A histidine sits on a beta strand of the bacterial medium/long-chain acyl-CoA thioesterase YigI, offering a binder both a ring to lean on and a partner for hydrogen bonds. Around it, small hydrophobic patches lie among glutamates and lysines. Here a nanobody aimed at this surface is mutated by a script, with each variant built from the best design so far, the parent.

The target: MSLTDDFKWVMNAPFLKLLGLEAVGVESGKVVSRLTVREDHHQQNGYVHAGVVGTMADHTAGAASATVMAEGFMPLTIEFKVNLLRPAVGRALVCEAKVLKAGKAVTVAESEVFAEDDNGEHKLVAKATVTLAVVPRR

The starting nanobody: QVQLQESGGGLVQAGGSLRLSCAVSGITVDDINSYWYRQAPGKQRELVAIILRLGFTLYADSAKGRFTISRDNTKNTVYLQMDNLKPEDTAVYYCNAQRGLDDYWGQGTQVTVSS

Folding the sequences together gives this model.
């Protein structure tokens, strides 16, 4: 049904505005995000920096987790592991995240990050598993 | 073995409609990201539409409002409904599927829109 205030809070983070990360699809337990690649996202060799990819994977999973949490609760990342499977090269990144397990204290989610080339072709560049605490929002 | 087979192309007058089908075998359509691309003579292949494994749809600007991607899990098929067709839509249309690192392509189906 409707997005909660907790989801809107998660997506309103200043760091996401810095990166240009936006949600482009939201359903209960599922979020798709997109980031248009800019020059200042690159590392020294011209690939999108692993930190950008990692932030995208973590935050999109957190956003997906927020959609299944009770009102007044927020996700707080405990840990995540990102496997960087290909160099991230392209005009945009797209991340698909879904909740795997929504527990009372802990939610587990996964993310897959794709790079989109100039022709619109997608290549999987990263996969992450994210563990999030379910904590009250102040 | 995973195979993708496109069908539904043909000749149509401007303003008309076509529905392309991509029959998928060897995997289920809800386990893959599915894409439609097109390539006109002398041009690079370009994205038209995406239906993600999780069910979300995304469209290229040229397709928005005119084309609709969908899938039918019972028939294990991905569709592209193309409405209000224009001569600029003339191209070979390709179905593409991705599962993890694996990438699968169909053979293409010709769409020709006469003015």
């Amino acid at each position: 049904m409707s997005l909660t205030d907790d989801f809107k809070w998660v997506m309103n983070a200043p760091f996401l505005k810095l990166l240009g990360l936006e949600a482009v699809g939201v359903e209960s337990g599922k979020v798709v995000s997109r980031l248009t690649v800019r020059e200042d996202h690159h590392q020294q060799n011209g690939y999108v920096h692993a930190g950008v990819v990692g932030t995208m994977a973590d935050h999109t999973a957190g956003a997906a987790s927020a959609t299944v949490m009770a009102e007044g609760f927020m996700p707080l990342t405990i840990e995540f592991k990102v496997n960087l499977l290909r160099p991230a090269v392209g005009r945009a990144l797209v991340c698909e995240a879904k909740v795997l397990k929504a527990g009372k204290a802990v939610t587990v989610a996964e993310s897959e990050v794709f790079a989109e080339d100039d022709n619109g072709e997608h290549k999987l560049v990263a996969k992450a598993t994210v563990t999030l605490a379910v904590v009250p929002r102040r | 073995q995973v195979q993708l087979q496109e069908s539904g192309g043909g000749l149509v007058q401007a303003g008309g409609s076509l529905r392309l089908s991509c029959a998928v075998s060897g995997i289920t359509v809800d386990d893959i990201n599915s894409y439609w691309y097109r390539q006109a003579p002398g041009k690079q292949r370009e994205l038209v539409a995406i239906i993600l494994r999780l069910g979300f749809t995304l469209y290229a600007d040229s397709a928005k409002g005119r084309f609709t991607i969908s899938r039918d899990n019972t028939k294990n098929t991905v569709y592209l409904q193309m409405d209000n067709l224009k001569p600029e839509d003339t191209a070979v249309y390709y179905c593409n599927a991705q599962r993890g690192l694996d990438d699968y392509w169909g053979q293409g189906t010709q769409v020709t829109v006469s003015s």

Every structure and every shift in binding below comes from computation, and none has been checked by experiment. Numbering runs sequentially along each chain and follows no antibody scheme, which makes that histidine the target's His122.

The first variant is Y35W/L52Y. In CDR1, Tyr35 rests against the target's His122 and hydrogen-bonds to it, while Leu52 in CDR2 touches target Val32 and Glu96. In silico, the pair should lower affinity sharply, and the nanobody has no reliable placement. Both replacements are bulkier, so crowding is plausible, but neither can be singled out.

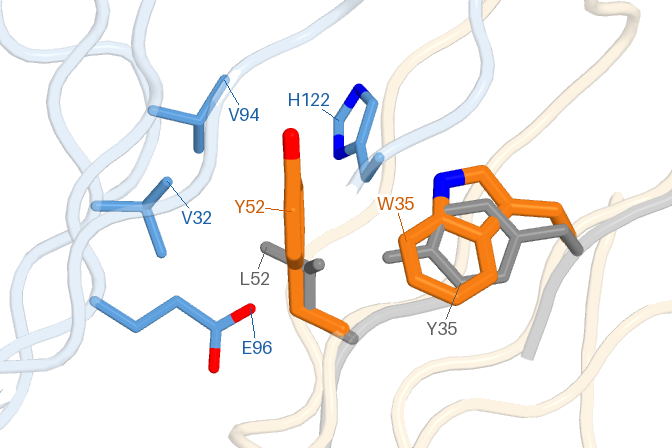
L52Y and Y35W, with old side chains in gray and new ones in orange, beside target Val32, Val94, Glu96 and His122 in blue. Here and below, any dashes link polar atoms that lie close in one sampled model; the discussion ignores those that don't recur across predictions.

R53S/Q98N shortens two side chains. Arg53 in CDR2 forms salt bridges with target Glu110 and Glu112, close to the like charge of target Lys98. The binder's Gln98, in CDR3, lies against His122 and hydrogen-bonds to its backbone. After these mutations, the binder is predicted to bind far more loosely. Its position becomes uncertain, perhaps through lost salt bridges, the shorter reach of asparagine, or both.

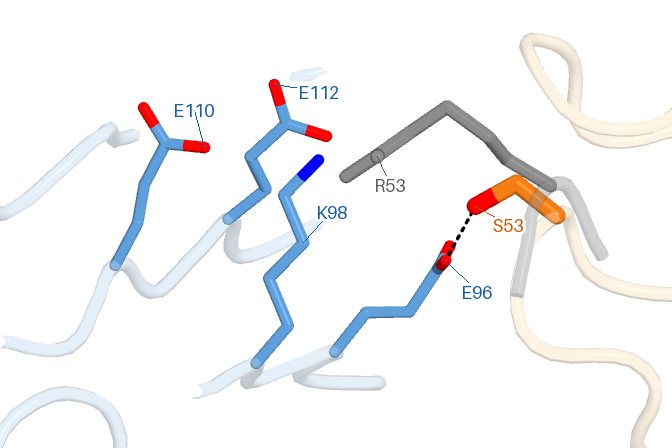
R53S near target Glu96, Lys98, Glu110 and Glu112.

L58G removes a CDR2 side chain that only grazes target Val24. By the calculation, it probably impairs binding severely, leaving no dependable complex. So light a contact hardly explains this, though glycine's flexibility might unsettle CDR2.

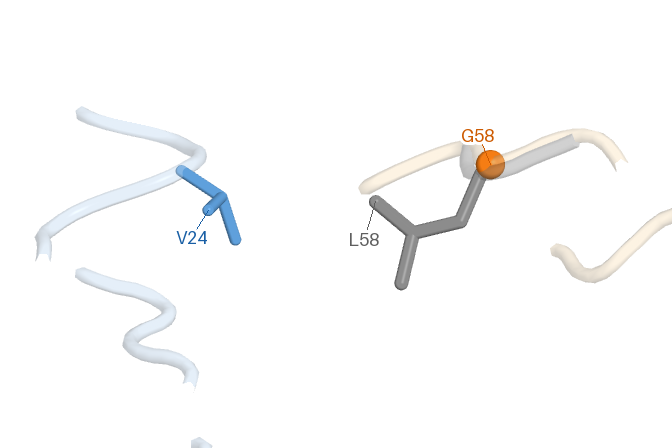
L58G overlaid on the parent's pose, beside target Val24.

Y35F/L54P takes the hydroxyl off Tyr35, the partner of His122, and puts proline where CDR2's Leu54 meets target Lys30, Glu96 and Lys98. Against the parent, the prediction is much weaker binding, with no settled arrangement. A missing hydrogen bond or a constrained loop backbone could each be responsible.

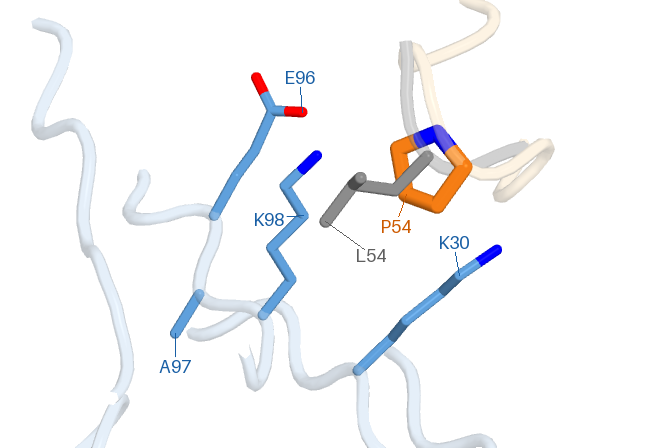
L54P overlaid on the parent's pose, near target Lys30, Glu96 and Lys98.

F56Y adds a hydroxyl to a CDR2 ring that spreads across target Gly25, Val26, Glu27, Lys30 and Val32. In silico, this should cut affinity steeply. The model cannot place the variant with confidence, which suggests that the ring's seat has no room or no partner for a polar tip.

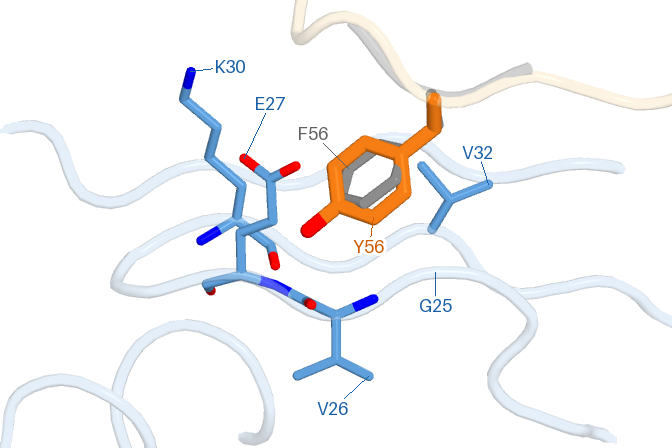
F56Y overlaid on the parent's pose, against target Gly25, Val26, Glu27, Lys30 and Val32.

F56H puts a smaller, more polar ring on the same patch. After the swap, the binder is expected to hold far more loosely, and no clear binding mode emerges. Histidine may be too poor a hydrophobic cover for these strands.

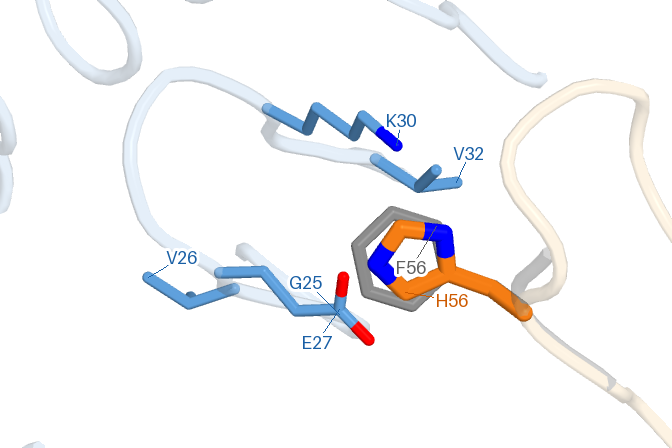
F56H overlaid on the parent's pose, against target Gly25, Val26, Glu27, Lys30 and Val32.

Y35E/F56W enlarges that ring and replaces the tyrosine beside His122 with an acid. Computationally, the combination probably does heavy damage to binding, and its contacts cannot be trusted. Tryptophan may be too large, but losing the Tyr35 ring could matter as much.

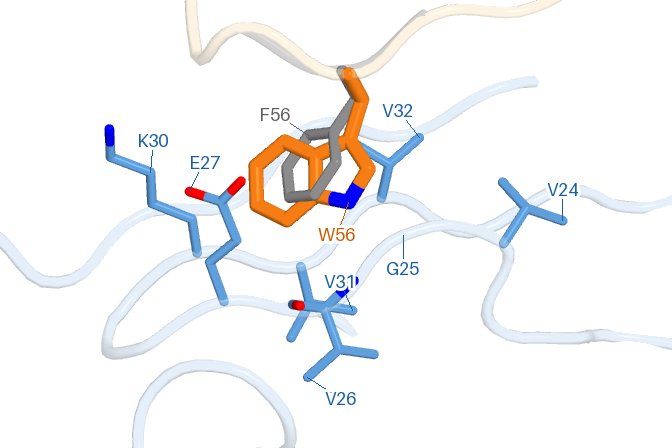
F56W overlaid on the parent's pose, with target Val24 to Glu27 and Lys30 to Val32.

L52F brings an aromatic ring to where leucine touches target Val32 and Glu96. Compared with the parent, modelled binding is stronger. Phe52 keeps those neighbors and reaches target Val94, while the binder's Phe56 picks up target Val31. A broader nonpolar face seems to cover the valines more fully, and this variant becomes the parent.

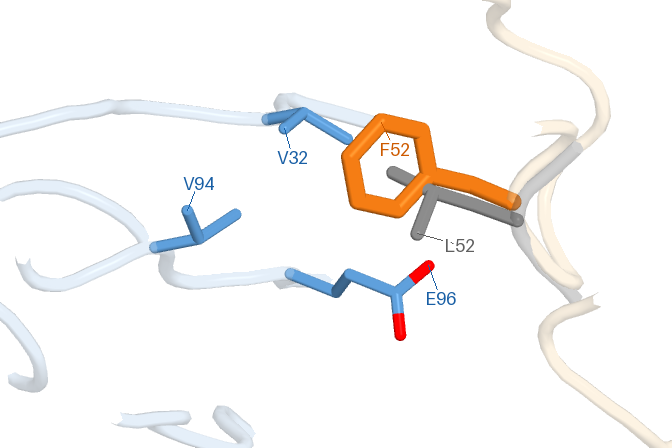
L52F beside target Val32, Val94 and Glu96.

N33E/F52I exchanges that new ring for a branched side chain and alters CDR1's Asn33, which hydrogen-bonds to target Glu96. In silico, affinity should fall a long way, and no convincing complex forms. Glutamate could repel Glu96, and isoleucine may cover the valines less well.

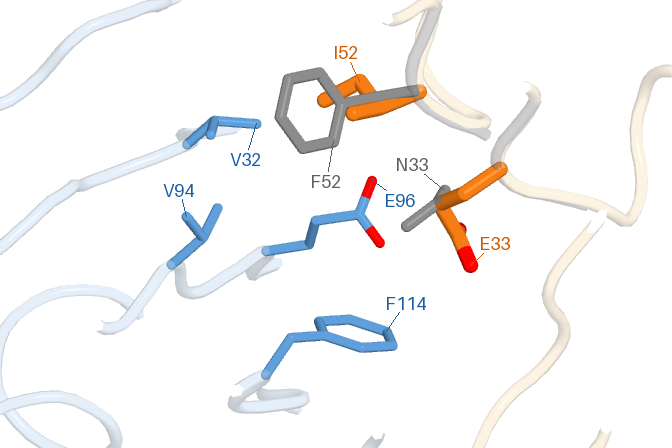
F52I and N33E overlaid on the parent's pose, near target Val32, Val94, Glu96 and Phe114.

N33R/Y35T changes the CDR1 residues that hydrogen-bond to target Glu96 and His122. With both in place, predicted binding is far looser and the geometry is unresolved. Arginine might seem a natural match for Glu96, but its length, or the loss of the tyrosine, may outweigh any attraction.

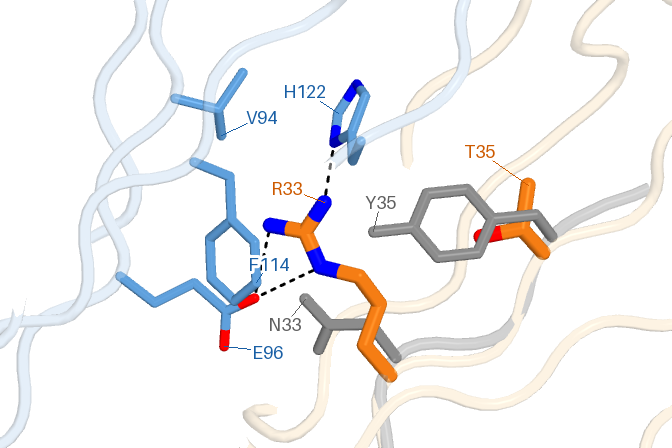
N33R and Y35T near target Val94, Glu96, Phe114 and His122.

L58M gives a longer, flexible side chain to the position resting on target Val24. In the model, it probably makes little or no difference to binding. Met58 leans on target Arg34 instead, apparently an even trade, and the parent keeps its leucine.

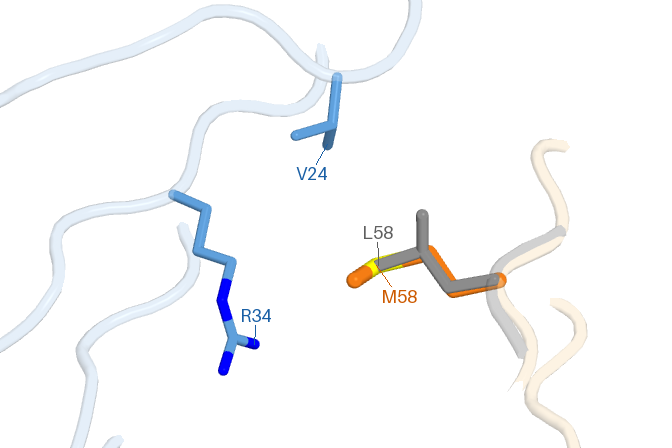
L58M with target Val24 and Arg34.

L101S alters a CDR3 residue whose side chain nestles against target Leu85 and Leu124 and which makes a backbone hydrogen bond with target Arg86. Next to the parent, it is computed to bind much more weakly, without a well-defined position. Serine is presumably too small and polar to replace the packing between leucines.

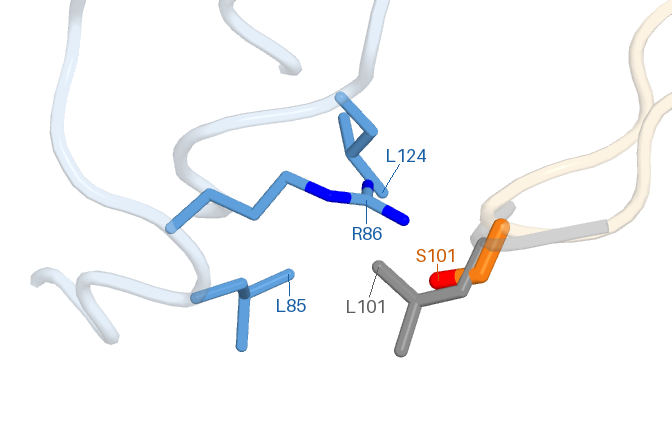
L101S beside target Leu85, Arg86 and Leu124.

N33Y/L54D replaces the asparagine bonded to target Glu96 and the leucine that, in this parent, touches target Lys30 and Lys98. In silico, it should reduce affinity greatly, and the interface is left undefined. Tyrosine may crowd its site, while aspartate, despite the lysines, gives up nonpolar contact and may repel Glu96.

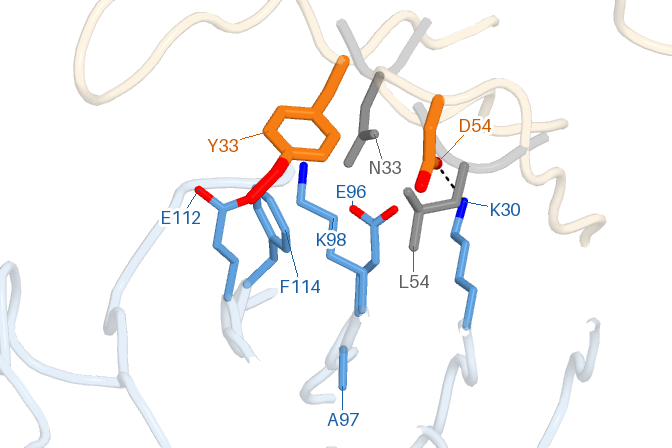
L54D and N33Y among target Lys30, Glu96, Lys98, Glu112 and Phe114.

F52Y adds a hydroxyl to the ring over target Val32, Val94 and Glu96. After this mutation, the nanobody is expected to bind much less tightly, with no trustworthy fit. Since phenylalanine suits the spot, the likely cost is squeezing a polar group in against the valines.

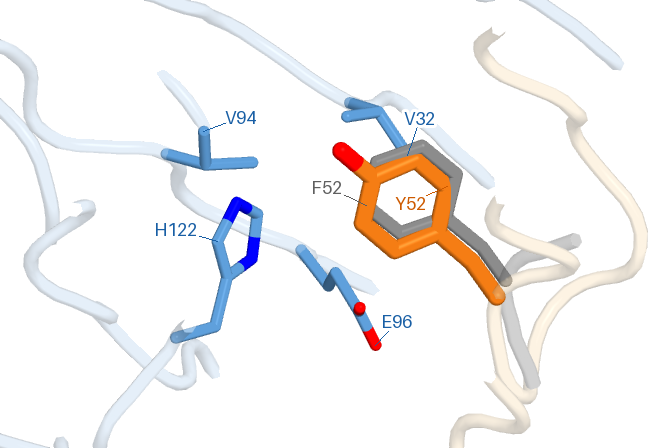
F52Y near target Val32, Val94, Glu96 and His122.

Q98L makes the binder's Gln98, which touches His122 and hydrogen-bonds to its backbone, nonpolar. By prediction, it probably improves binding greatly. Leu98 gives up the hydrogen bond but stays against His122 and adds target Phe114, so covering these rings appears to be worth more than the polar link. The mutation joins L52F in the parent.

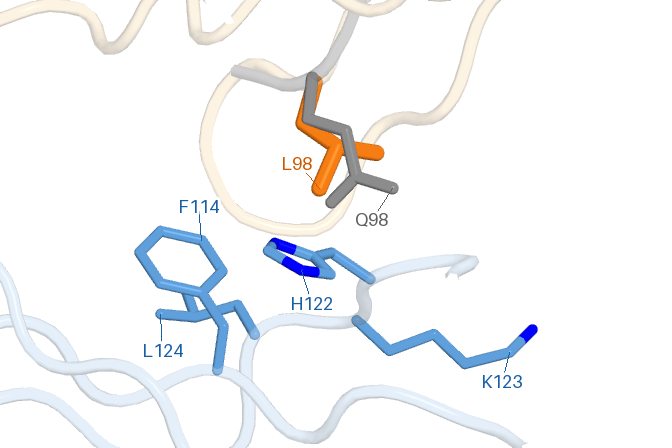
Q98L beside target Phe114, His122, Lys123 and Leu124.

R53K/D103S changes the arginine that bridges target Glu110 and Glu112 near target Lys98, along with CDR3's Asp103. That aspartate pairs with target Lys123 in the starting design but has no stable partner in this parent. Set against the parent, predicted binding is stronger, and both mutations are kept. Lys53 retains the Glu112 bridge, losing both Glu110 and the close approach to Lys98, while Ser103 just brushes target Glu121. Eased repulsion may help, though the two effects cannot be separated.

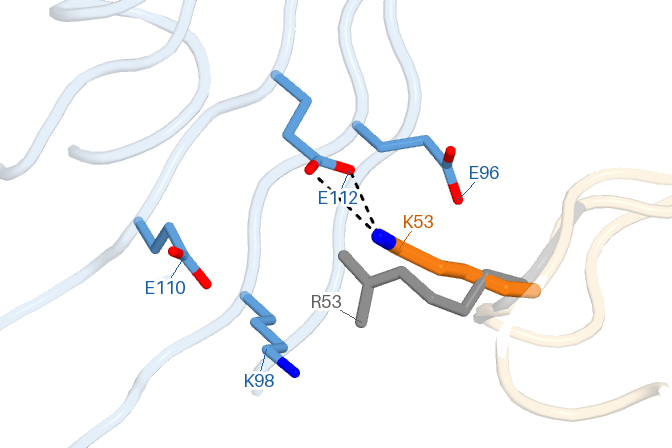
R53K near target Glu96, Lys98, Glu110 and Glu112.

The best design overall is L52F/R53K/Q98L/D103S, with a confidently modelled interface and far better predicted binding than the starting nanobody.

Its sequence: QVQLQESGGGLVQAGGSLRLSCAVSGITVDDINSYWYRQAPGKQRELVAIIFKLGFTLYADSAKGRFTISRDNTKNTVYLQMDNLKPEDTAVYYCNALRGLDSYWGQGTQVTVSS

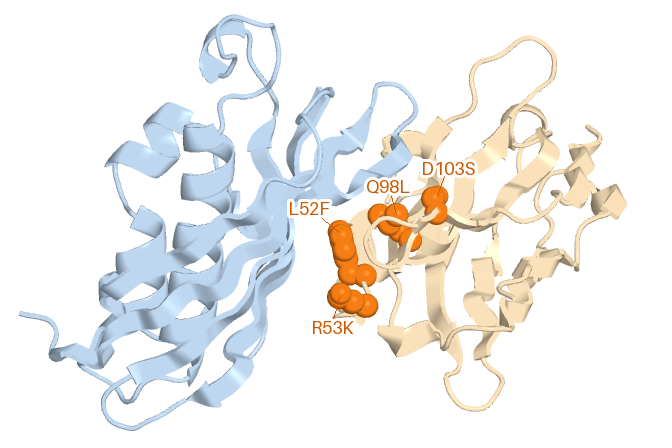
The whole final complex, with the target in pale blue, the binder in pale orange and the side chains that differ from the start as orange spheres.

For this face of YigI, the predictions favor closely fitted nonpolar side chains. On the binder, that means phenylalanine at 52 over target Val32 and Val94, phenylalanine at 56 across the strands around target Val26, leucine at 98 against target Phe114 and His122, and leucine at 101 against target Leu85 and Leu124. Position 58 accepts leucine or methionine.

Around these, the favored design has a positive charge at 53 facing target Glu112, and keeps its own Asn33, Tyr35 and Leu54, although all four positions are tested only in paired mutations. Framework residues Tyr37, Arg45, Leu47 and Trp105 hold the target's stretch from Asn119 to Glu121 and are never varied. The predictions argue most directly against a hydroxyl on either phenylalanine, histidine at 56, glycine at 58 and serine at 101. Despite the many charges on this surface, they favor keeping its hydrophobic patches covered with hydrophobic side chains.